# Substitutions in a minibinder against an Aeromicrobium deaminase-reductase domain protein

The target was an Aeromicrobium protein containing a bacterial bifunctional deaminase-reductase C-terminal domain, and the sequence used may represent just one domain of it. The site combined strand residues with helices and loops, offering much hydrophobic surface interspersed with polar and acidic groups.

Target sequence: MSSLVMSMTISLDGYATGPEVSMENAMGVGGEALHTWLFEGDDTDKSVAESLSRGIGACLVGRVMHDLGVPHWGDVPFPLPTVVLTHEELPDRPMTSGSFTYVSGIKPALARARELAGDQDVLLMGGPGVIRQYLSTGLVDEIRLSIAHLLLGGGLRLFEGIGTPPPQFETVSSRSSSLATHLVLRVTR

Starting binder, 86 residues: QNPFAIPDPALNRFFELLLNFFIREVKNEKDKEKLKKMKEKLKNAKKEDLEEVYTETFKLIAESVKDDDVLMFQFLRMFFELFIGF

The two are predicted to dock like this:
């Protein structure tokens, strides 16, 4: 059965961006430092980053993130079939190496992404509103969390508003480098 | 709605990190040289040209990794980190 997997990096104090996020500063004050493990990490960090690439067969994305990111691909094919969560009725968009399918409703969108993924998993890409919807309804099966060894003091707290009762977790793995502590957590609820 | 239209020193640094990573990881020597030239172009770009330079950088990276599923996935992942706040 395909799992719905999300992956994210946060600071020690729980932020996925720095404070003062704006159109002029998309990552917030100091937020680019969250990515140091991914770009400049050691062999442990590299192994963690590469492990996500194995076993993903489809992506699930919100309309805002789709609209901001996808136009930049131009003639370069998008590498995975992708379901876009939206209320708008749009035709499927085939591409050389992938496709965009537009689906209304969080459960129907996930079901379609599982069909496209086959035996592989679905990567929940975001943005923050879509991630919160899937978390709060108990549909996320696995969280891959990288805790960067730094403090930001403010920014986006993605795990706010998850509802009650909160989900339960089992640790699948824990690995660390000088830059980050990496967790794979299975959601057991 | 185009995140590359935002004048942002942190965004410029983010693209420098992308270029450094892919210069290191891409195996084809001709592609490495194109990426190194793009790094110099980004370093020397005027503020009014940055949106175009970011777009060029994105396309060059994508072309350089299109036949490497692991690197293409890493690029997709790194690129979408820009949008986690939106």
């Amino acid at each position: 059965m395909s799992s719905l997997v999300m992956s994210m990096t946060i600071s020690l104090d729980g932020y996925a961006t720095g404070p003062e996020v704006s159109m002029e500063n998309a990552m917030g004050v100091g937020g680019e430092a969250l990515h140091t493990w991914l770009f400049e990490g050691d062999d442990t960090d590299k192994s963690v980053a590469e492990s996500l690439s194995r076993g993903i067969g489809a992506c699930l994305v919100g309309r805002v993130m789709h609209d901001l990111g996808v136009p930049h691909w131009g003639d370069v094919p998008f590498p995975l079939p992708t379901v876009v969560l939206t209320h708008e009725e749009l035709p499927d968009r085939p591409m050389t190496s992938g496709s965009f399918t537009y689906v209304s409703g969080i459960k129907p969108a996930l079901a379609r992404a599982r069909e496209l993924a086959g035996d592989q998993d679905v990567l929940l890409m975001g943005g923050p509103g879509v991630i919160r919807q899937y978390l709060s309804t108990g549909l996320v099966d696995e969280i891959r969390l990288s805790i960067a060894h730094l403090l930001l003091g403010g920014g986006l707290r993605l795990f706010e508003g998850i509802g009650t009762p909160p989900p339960q977790f089992e640790t699948v793995s824990s690995r660390s480098s000088s830059l980050a502590t990496h967790l794979v957590l299975r959601v057991t609820r | 709605q185009n995140p590359f239209a935002i004048p942002d020193p942190a965004l410029n640094r983010f693209f420098e990190l992308l270029l450094n990573f892919f210069i290191r990881e891409v195996k084809n020597e001709k592609d490495k040289e194109k990426l190194k030239k793009m790094k110099e172009k980004l370093k020397n770009a005027k503020k009014e040209d940055l949106e175009e330079v970011y777009t060029e950088t994105f396309k060059l990276i994508a072309e350089s990794v299109k036949d490497d599923d692991v690197l293409m996935f890493q690029f997709l992942r790194m690129f979408f980190e820009l949008f986690i706040g939106f």

The binder engaged this site mainly through its fourth helix, while its first helix lay against target F39. Each design carried a single substitution and was compared with the parent, meaning the best design up to that point. All structures and effects on binding came from prediction, so they are plausible estimates rather than measurements.

## 1. D69I

Binder D69, in the fourth helix, had no consistent contact with the target. After D69I, the binder was predicted to hold the target more tightly than the starting design did, and this became the parent.

The isoleucine only grazed target S53 and P79, but nearby binder F73 gained contact with target C59 and P79, amid other gains and losses. Removing a charge beside a hydrophobic patch may have mattered more than the isoleucine's own packing.

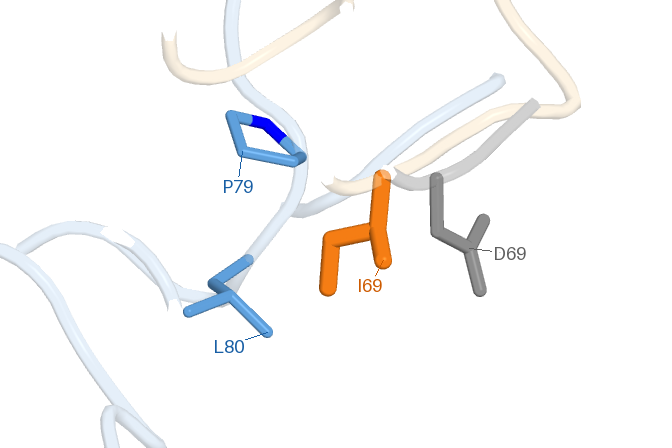
D69I near target P79 and L80, with the old side chain in gray, the new one in orange and target residues in blue. The close-ups each come from a single predicted structure, whose polar contacts are dashed; some don't hold up in repeat predictions, and the text doesn't count them.

## 2. L17R

Binder L17, in the first helix, rested against target F39. Under L17R, the computed affinity moved upward, and the substitution was carried forward.

The arginine kept the F39 contact and added hydrogen bonds to target T36 and the backbone of target E32. Its aliphatic stem probably stood in for leucine while its guanidinium reached polar groups that leucine could not use.

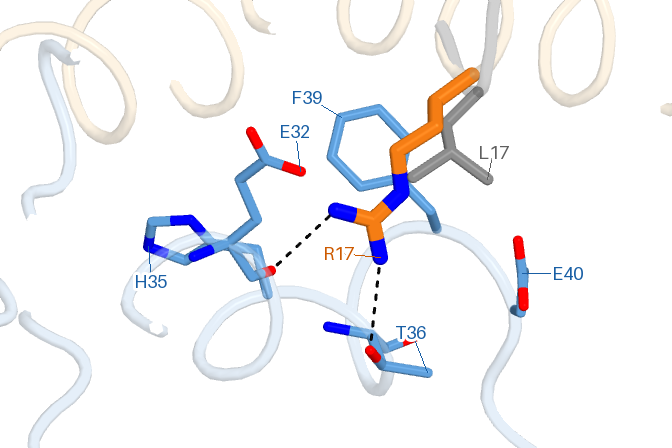
L17R with target E32, H35, T36, F39 and E40.

## 3. F73G

Binder F73, in the fourth helix, sat among target S53, I56, C59, P79, L80 and L123. With F73G, binding was expected to be poorer, so the parent stayed.

Glycine retained only a glancing contact with target S53, and new contacts elsewhere did not compensate. The substitution presumably emptied a largely hydrophobic pocket, and glycine's flexibility may also have destabilized the helix.

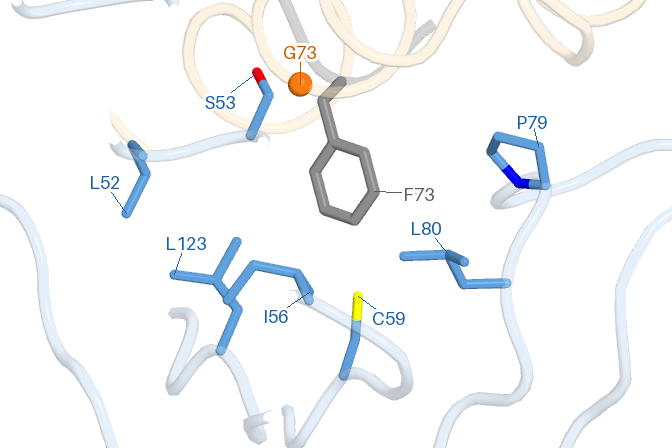
F73G with target L52, S53, I56, C59, P79, L80 and L123.

## 4. F86V

F86, the binder's last residue, lay along target V21, S22, M23 and A26. Compared with the parent, the F86V design showed essentially no change in predicted affinity and was not kept.

Valine still touched target M23 and A26, which may be all the hydrophobic coverage this loop needed.

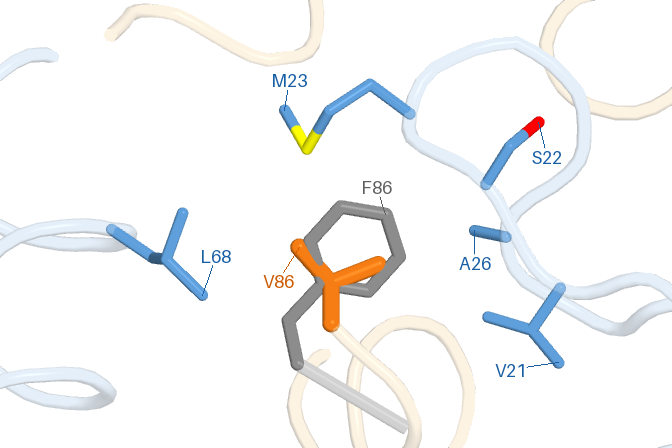
F86V with target V21, S22, M23, A26 and L68.

## 5. E25K

Binder E25, in the first helix, formed a salt bridge with target K46. After E25K, the modelled binder held on about as tightly as the parent, which remained in place.

The lysine paired with target E50 instead. With both charges within reach on the target, the reversal apparently traded one salt bridge for another of similar value.

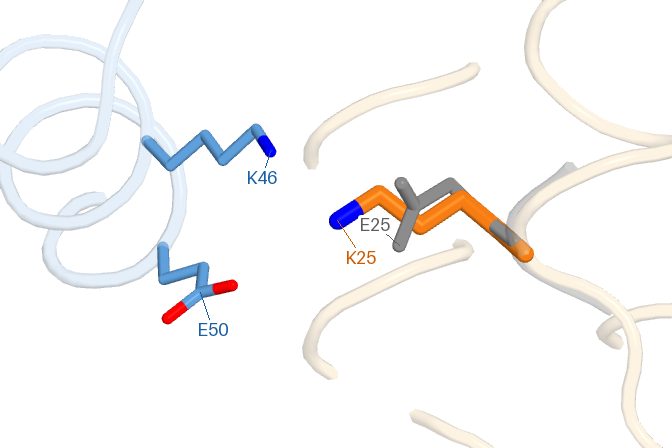
E25K with target K46 and E50.

## 6. R77Q

Binder R77, in the fourth helix, hydrogen-bonded to target S7 and lay against target W37, L38 and L52. Under R77Q, the predicted affinity did not move appreciably, and arginine was retained.

Glutamine kept the L38 and L52 contacts but lost S7 and W37. The hydrogen bond may have been worth little after the cost of partly burying a charge.

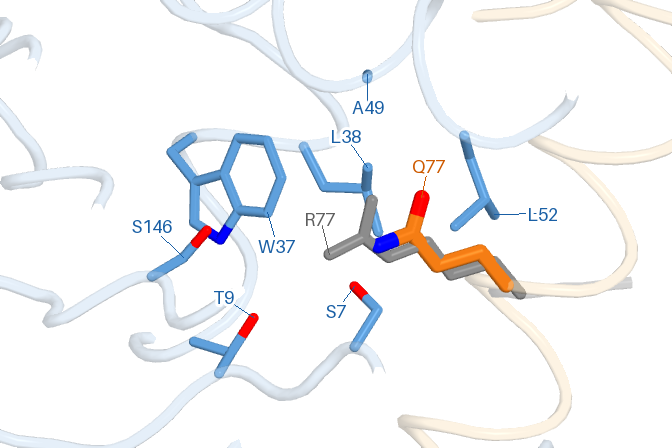
R77Q with target residues including S7, W37, L38 and L52.

## 7. Q1M

Q1, at the binder's N terminus, touched target M23. With Q1M, binding was expected to be comparable, and the parent was unchanged.

The methionine settled against target L68 instead. Chain ends are often mobile, which could explain why exchanging partners here counted for little.

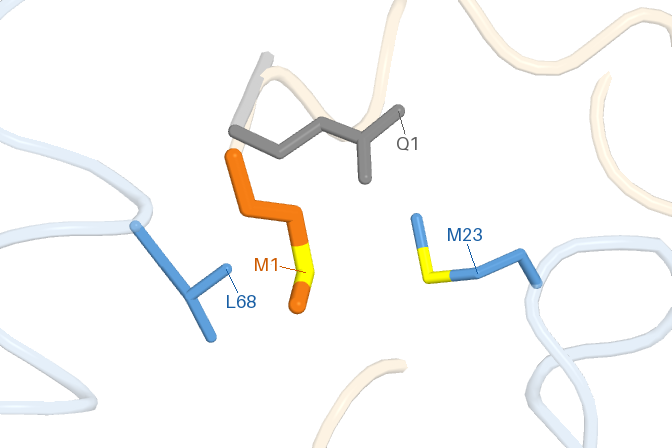
Q1M with target M23 and L68.

## 8. L82Y

Binder L82, late in the fourth helix, contacted target A26 and M27. Compared with the parent, the binder carrying L82Y showed a predicted gain in affinity and became the new parent.

Tyrosine touched the same residues, while binder F73, Q74 and E81 picked up target L52, E50 and M8, respectively, and binder F83 lost target L68. The broader ring may have fitted the methionine better or reseated the helix, though its own contacts did not explain the gain.

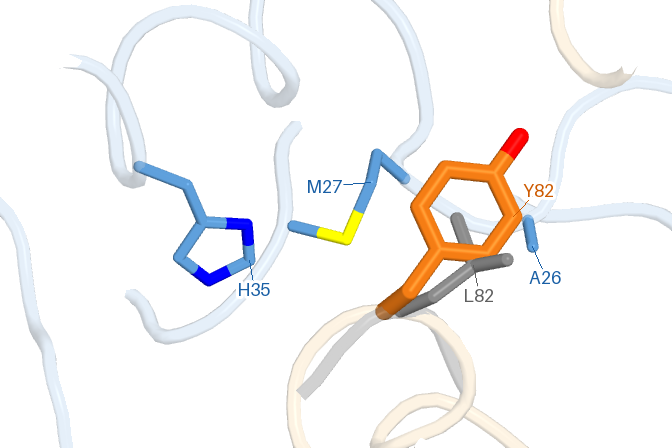
L82Y with target A26, M27 and H35.

## 9. F80W

Binder F80, in the fourth helix, nestled among target V61, M65, W73, F78 and M125. After F80W, the binder was predicted to hold on about as tightly as the parent, so phenylalanine stayed.

Tryptophan kept target M65 and M125, exchanged the others for L52 and L123, and hydrogen-bonded to the M125 backbone. The new interactions seemingly just balanced those surrendered.

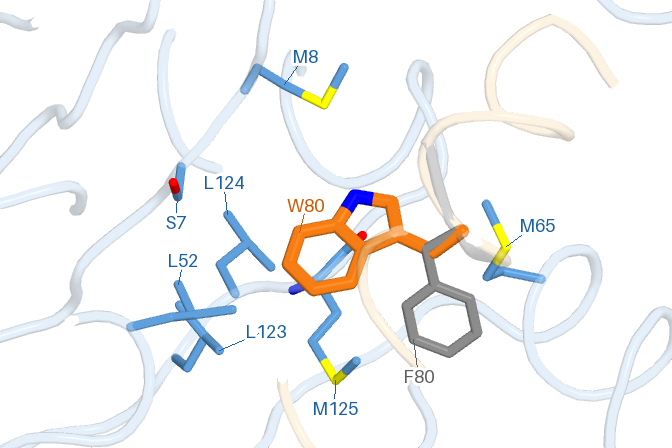
F80W with target residues including L52, M65, L123 and M125.

## 10. M72W

Binder M72, in the fourth helix, touched target P77 and P79. Under M72W, the computed affinity stayed about level, and the substitution was not adopted.

The indole kept both prolines, reached target W73 and F78, and hydrogen-bonded to the backbone of target P77. Why this brought no benefit was not evident from the contacts.

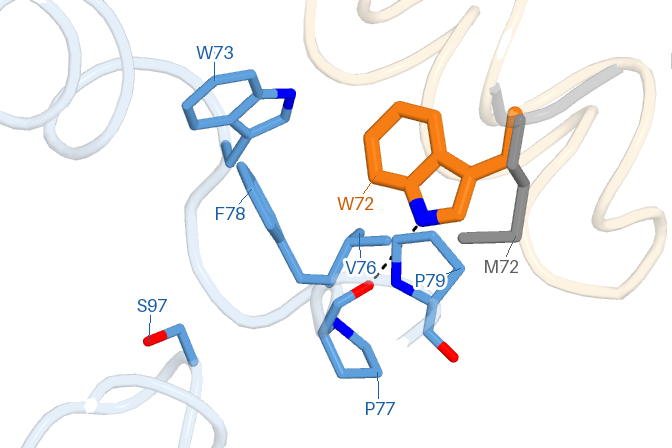
M72W with target residues including W73, P77, F78 and P79.

## 11. F86L

In this parent, the terminal F86 touched target V21, S22, M23, A26 and L68. With F86L, binding was expected to be comparable, and the parent stood.

Like valine, leucine retained only target M23 and A26, again suggesting that the ring's extra reach contributed little.

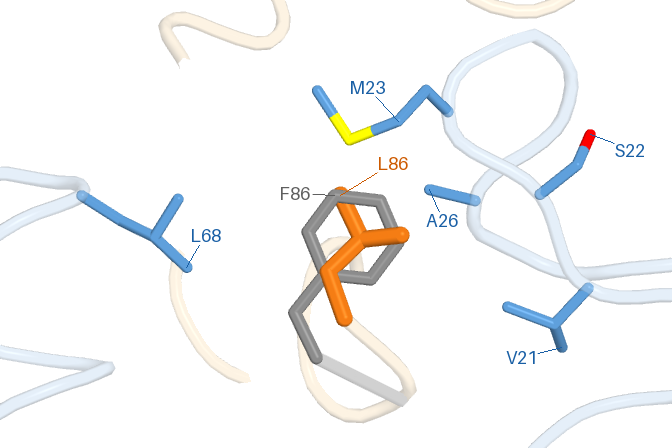
F86L with target V21, S22, M23, A26 and L68.

## 12. E63T

Binder E63, in the third helix, made no persistent contact with the target. Relative to the parent, the E63T design showed no real change in predicted affinity and was set aside.

Threonine made no lasting contact either, although binder T55 gained a hydrogen bond to target H72. Position 63 was probably too peripheral for this exchange to matter.

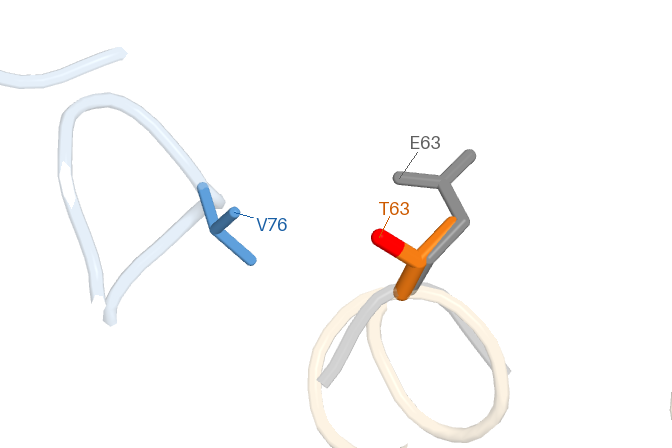
E63T with target V76.

## 13. F73L

Binder F73 now occupied a pocket lined by target L52, S53, I56, C59, P79, L80 and L123. After F73L, the modelled binder held the target about as tightly as the parent, and phenylalanine was retained.

Leucine reached only target S53 and P79, while other binder residues gained contacts with target H72 and W73. Set beside the glycine result, this suggested that a helix-friendly hydrophobic side chain sufficed without filling the whole pocket.

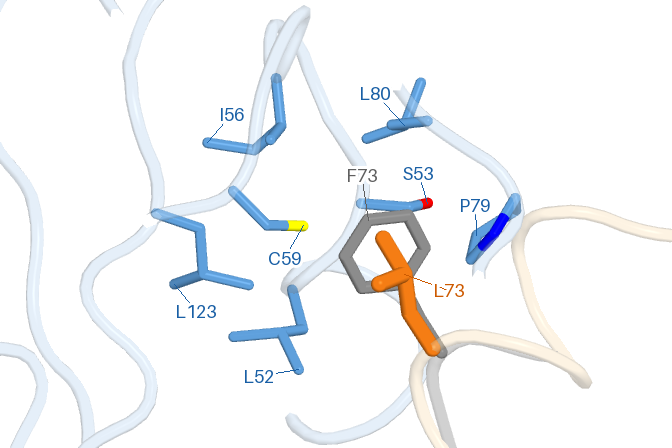
F73L with target L52, S53, I56, C59, P79, L80 and L123.

## 14. F86Y

The ring of binder F86 spanned target V21, S22, M23, A26 and L68. Under F86Y, the predicted affinity held steady, and the parent was kept.

Tyrosine preserved the M23, A26 and L68 contacts and hydrogen-bonded to the backbone of target M23. At a chain end, that bond may simply have replaced one to water.

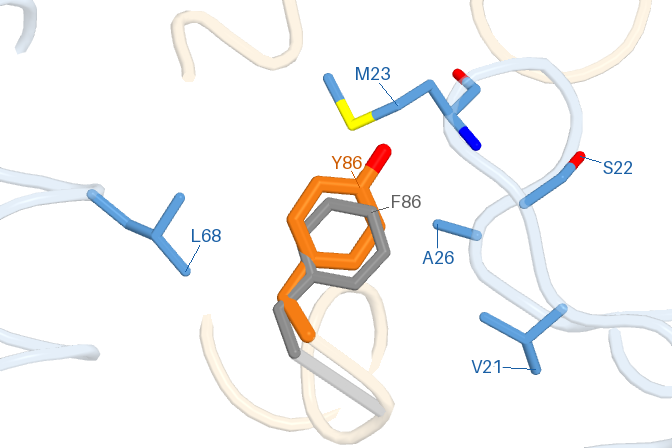
F86Y with target V21, S22, M23, A26 and L68.

## 15. R17K

Binder R17 lay against target F39 and hydrogen-bonded to target T36 and the E32 backbone. With R17K, binding was expected to be similar, so arginine stayed.

Lysine kept the F39 contact and replaced the hydrogen bonds with a salt bridge to target E32. What both residues appeared to offer over leucine was a positive tip on a long aliphatic stem.

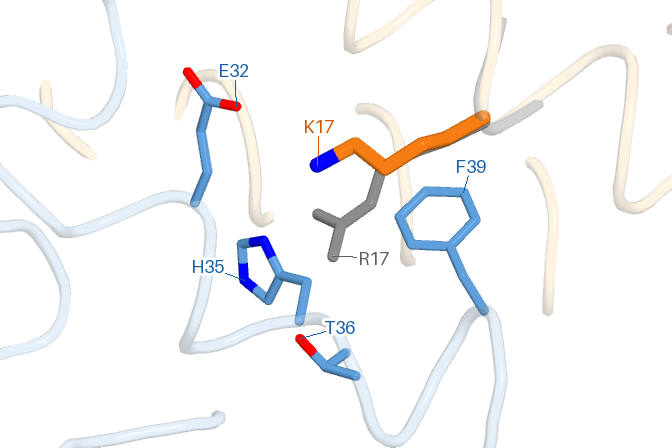
R17K with target E32, H35, T36 and F39.

## 16. I84F

Binder I84, in the C-terminal loop, contacted target M8, A16, G127, P128 and L156. Against the parent, the I84F design showed no clear change in computed affinity and was not taken forward.

Phenylalanine kept those neighbors and extended to target I131 and L158. The pocket seemed to have room for a ring, but isoleucine may already have captured most of the benefit of burial.

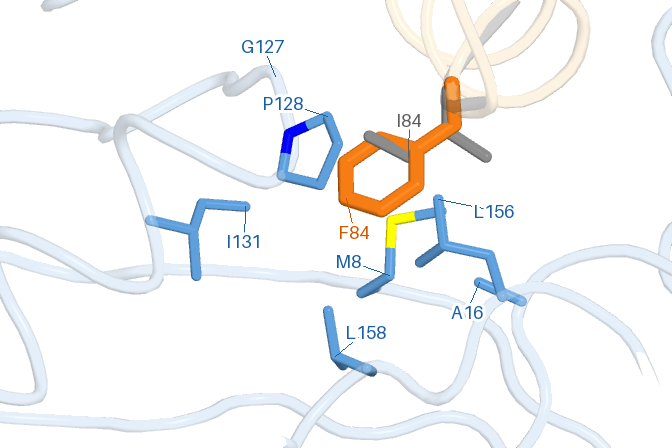
I84F with target M8, A16, G127, P128, I131, L156 and L158.

## 17. A62M

Binder A62, in the third helix, touched target P77. After A62M, the binder was predicted to hold on about as tightly as the parent, and alanine remained.

Methionine touched the same proline and found no new partner, so its extra length probably went unused.

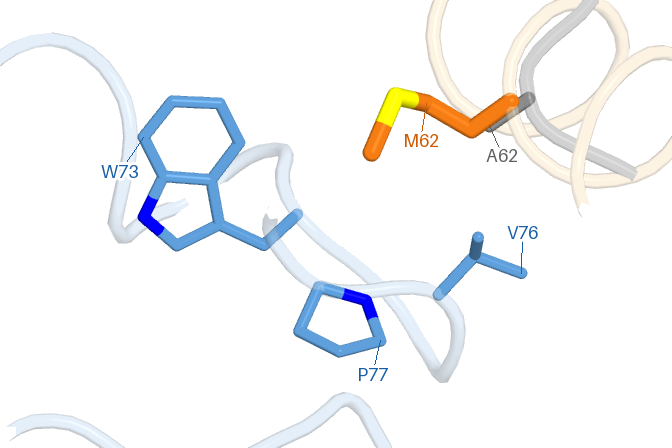
A62M with target W73, V76 and P77.

## The best design

The best design was number 8, which carried D69I, L17R and L82Y. Its predicted binding was far better than that of the starting design, and its interface was modelled with confidence.

Final sequence: QNPFAIPDPALNRFFERLLNFFIREVKNEKDKEKLKKMKEKLKNAKKEDLEEVYTETFKLIAESVKDDIVLMFQFLRMFFEYFIGF

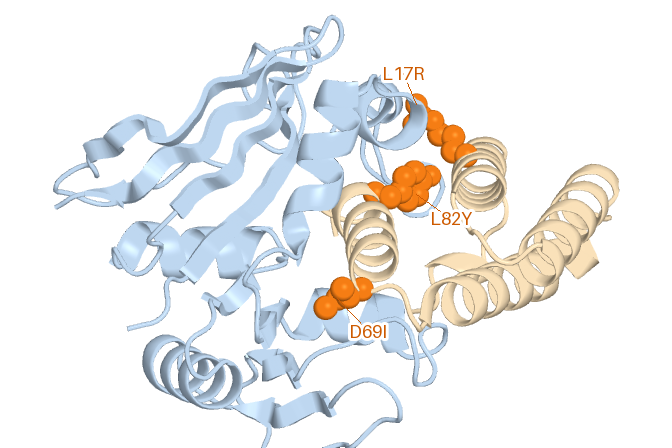
The whole final complex, with the target in pale blue, the binder in pale orange and the side chains of binder R17, I69 and Y82 as orange spheres.

## What this target wants from a binder

The predictions favored a largely hydrophobic fourth helix, with binder F73, L76 and F80 covering the surface around target F78, P79, L123 and M125. Binder position 73 needed a substantial side chain: phenylalanine or leucine served, and glycine was the residue to avoid. Position 80 accepted phenylalanine or tryptophan. Toward the ends of that helix, the predictions preferred isoleucine to aspartate at 69, beside target P79, and tyrosine to leucine at 82, against target A26 and M27.

In the first helix, binder F14, L18 and F21 gathered around target F39. The favored residue at binder position 17 was long and basic, either arginine or lysine, able to touch that ring while reaching target E32.

Binder positions 1, 25, 63, 77 and 86 tolerated the substitutions tried, and added bulk at 62, 72 or 84 brought no predicted gain. Extra contacts or hydrogen bonds alone were therefore a poor guide. The predictions instead favored keeping the hydrophobic core occupied and matching the side chains at its edges to the local chemistry of the target.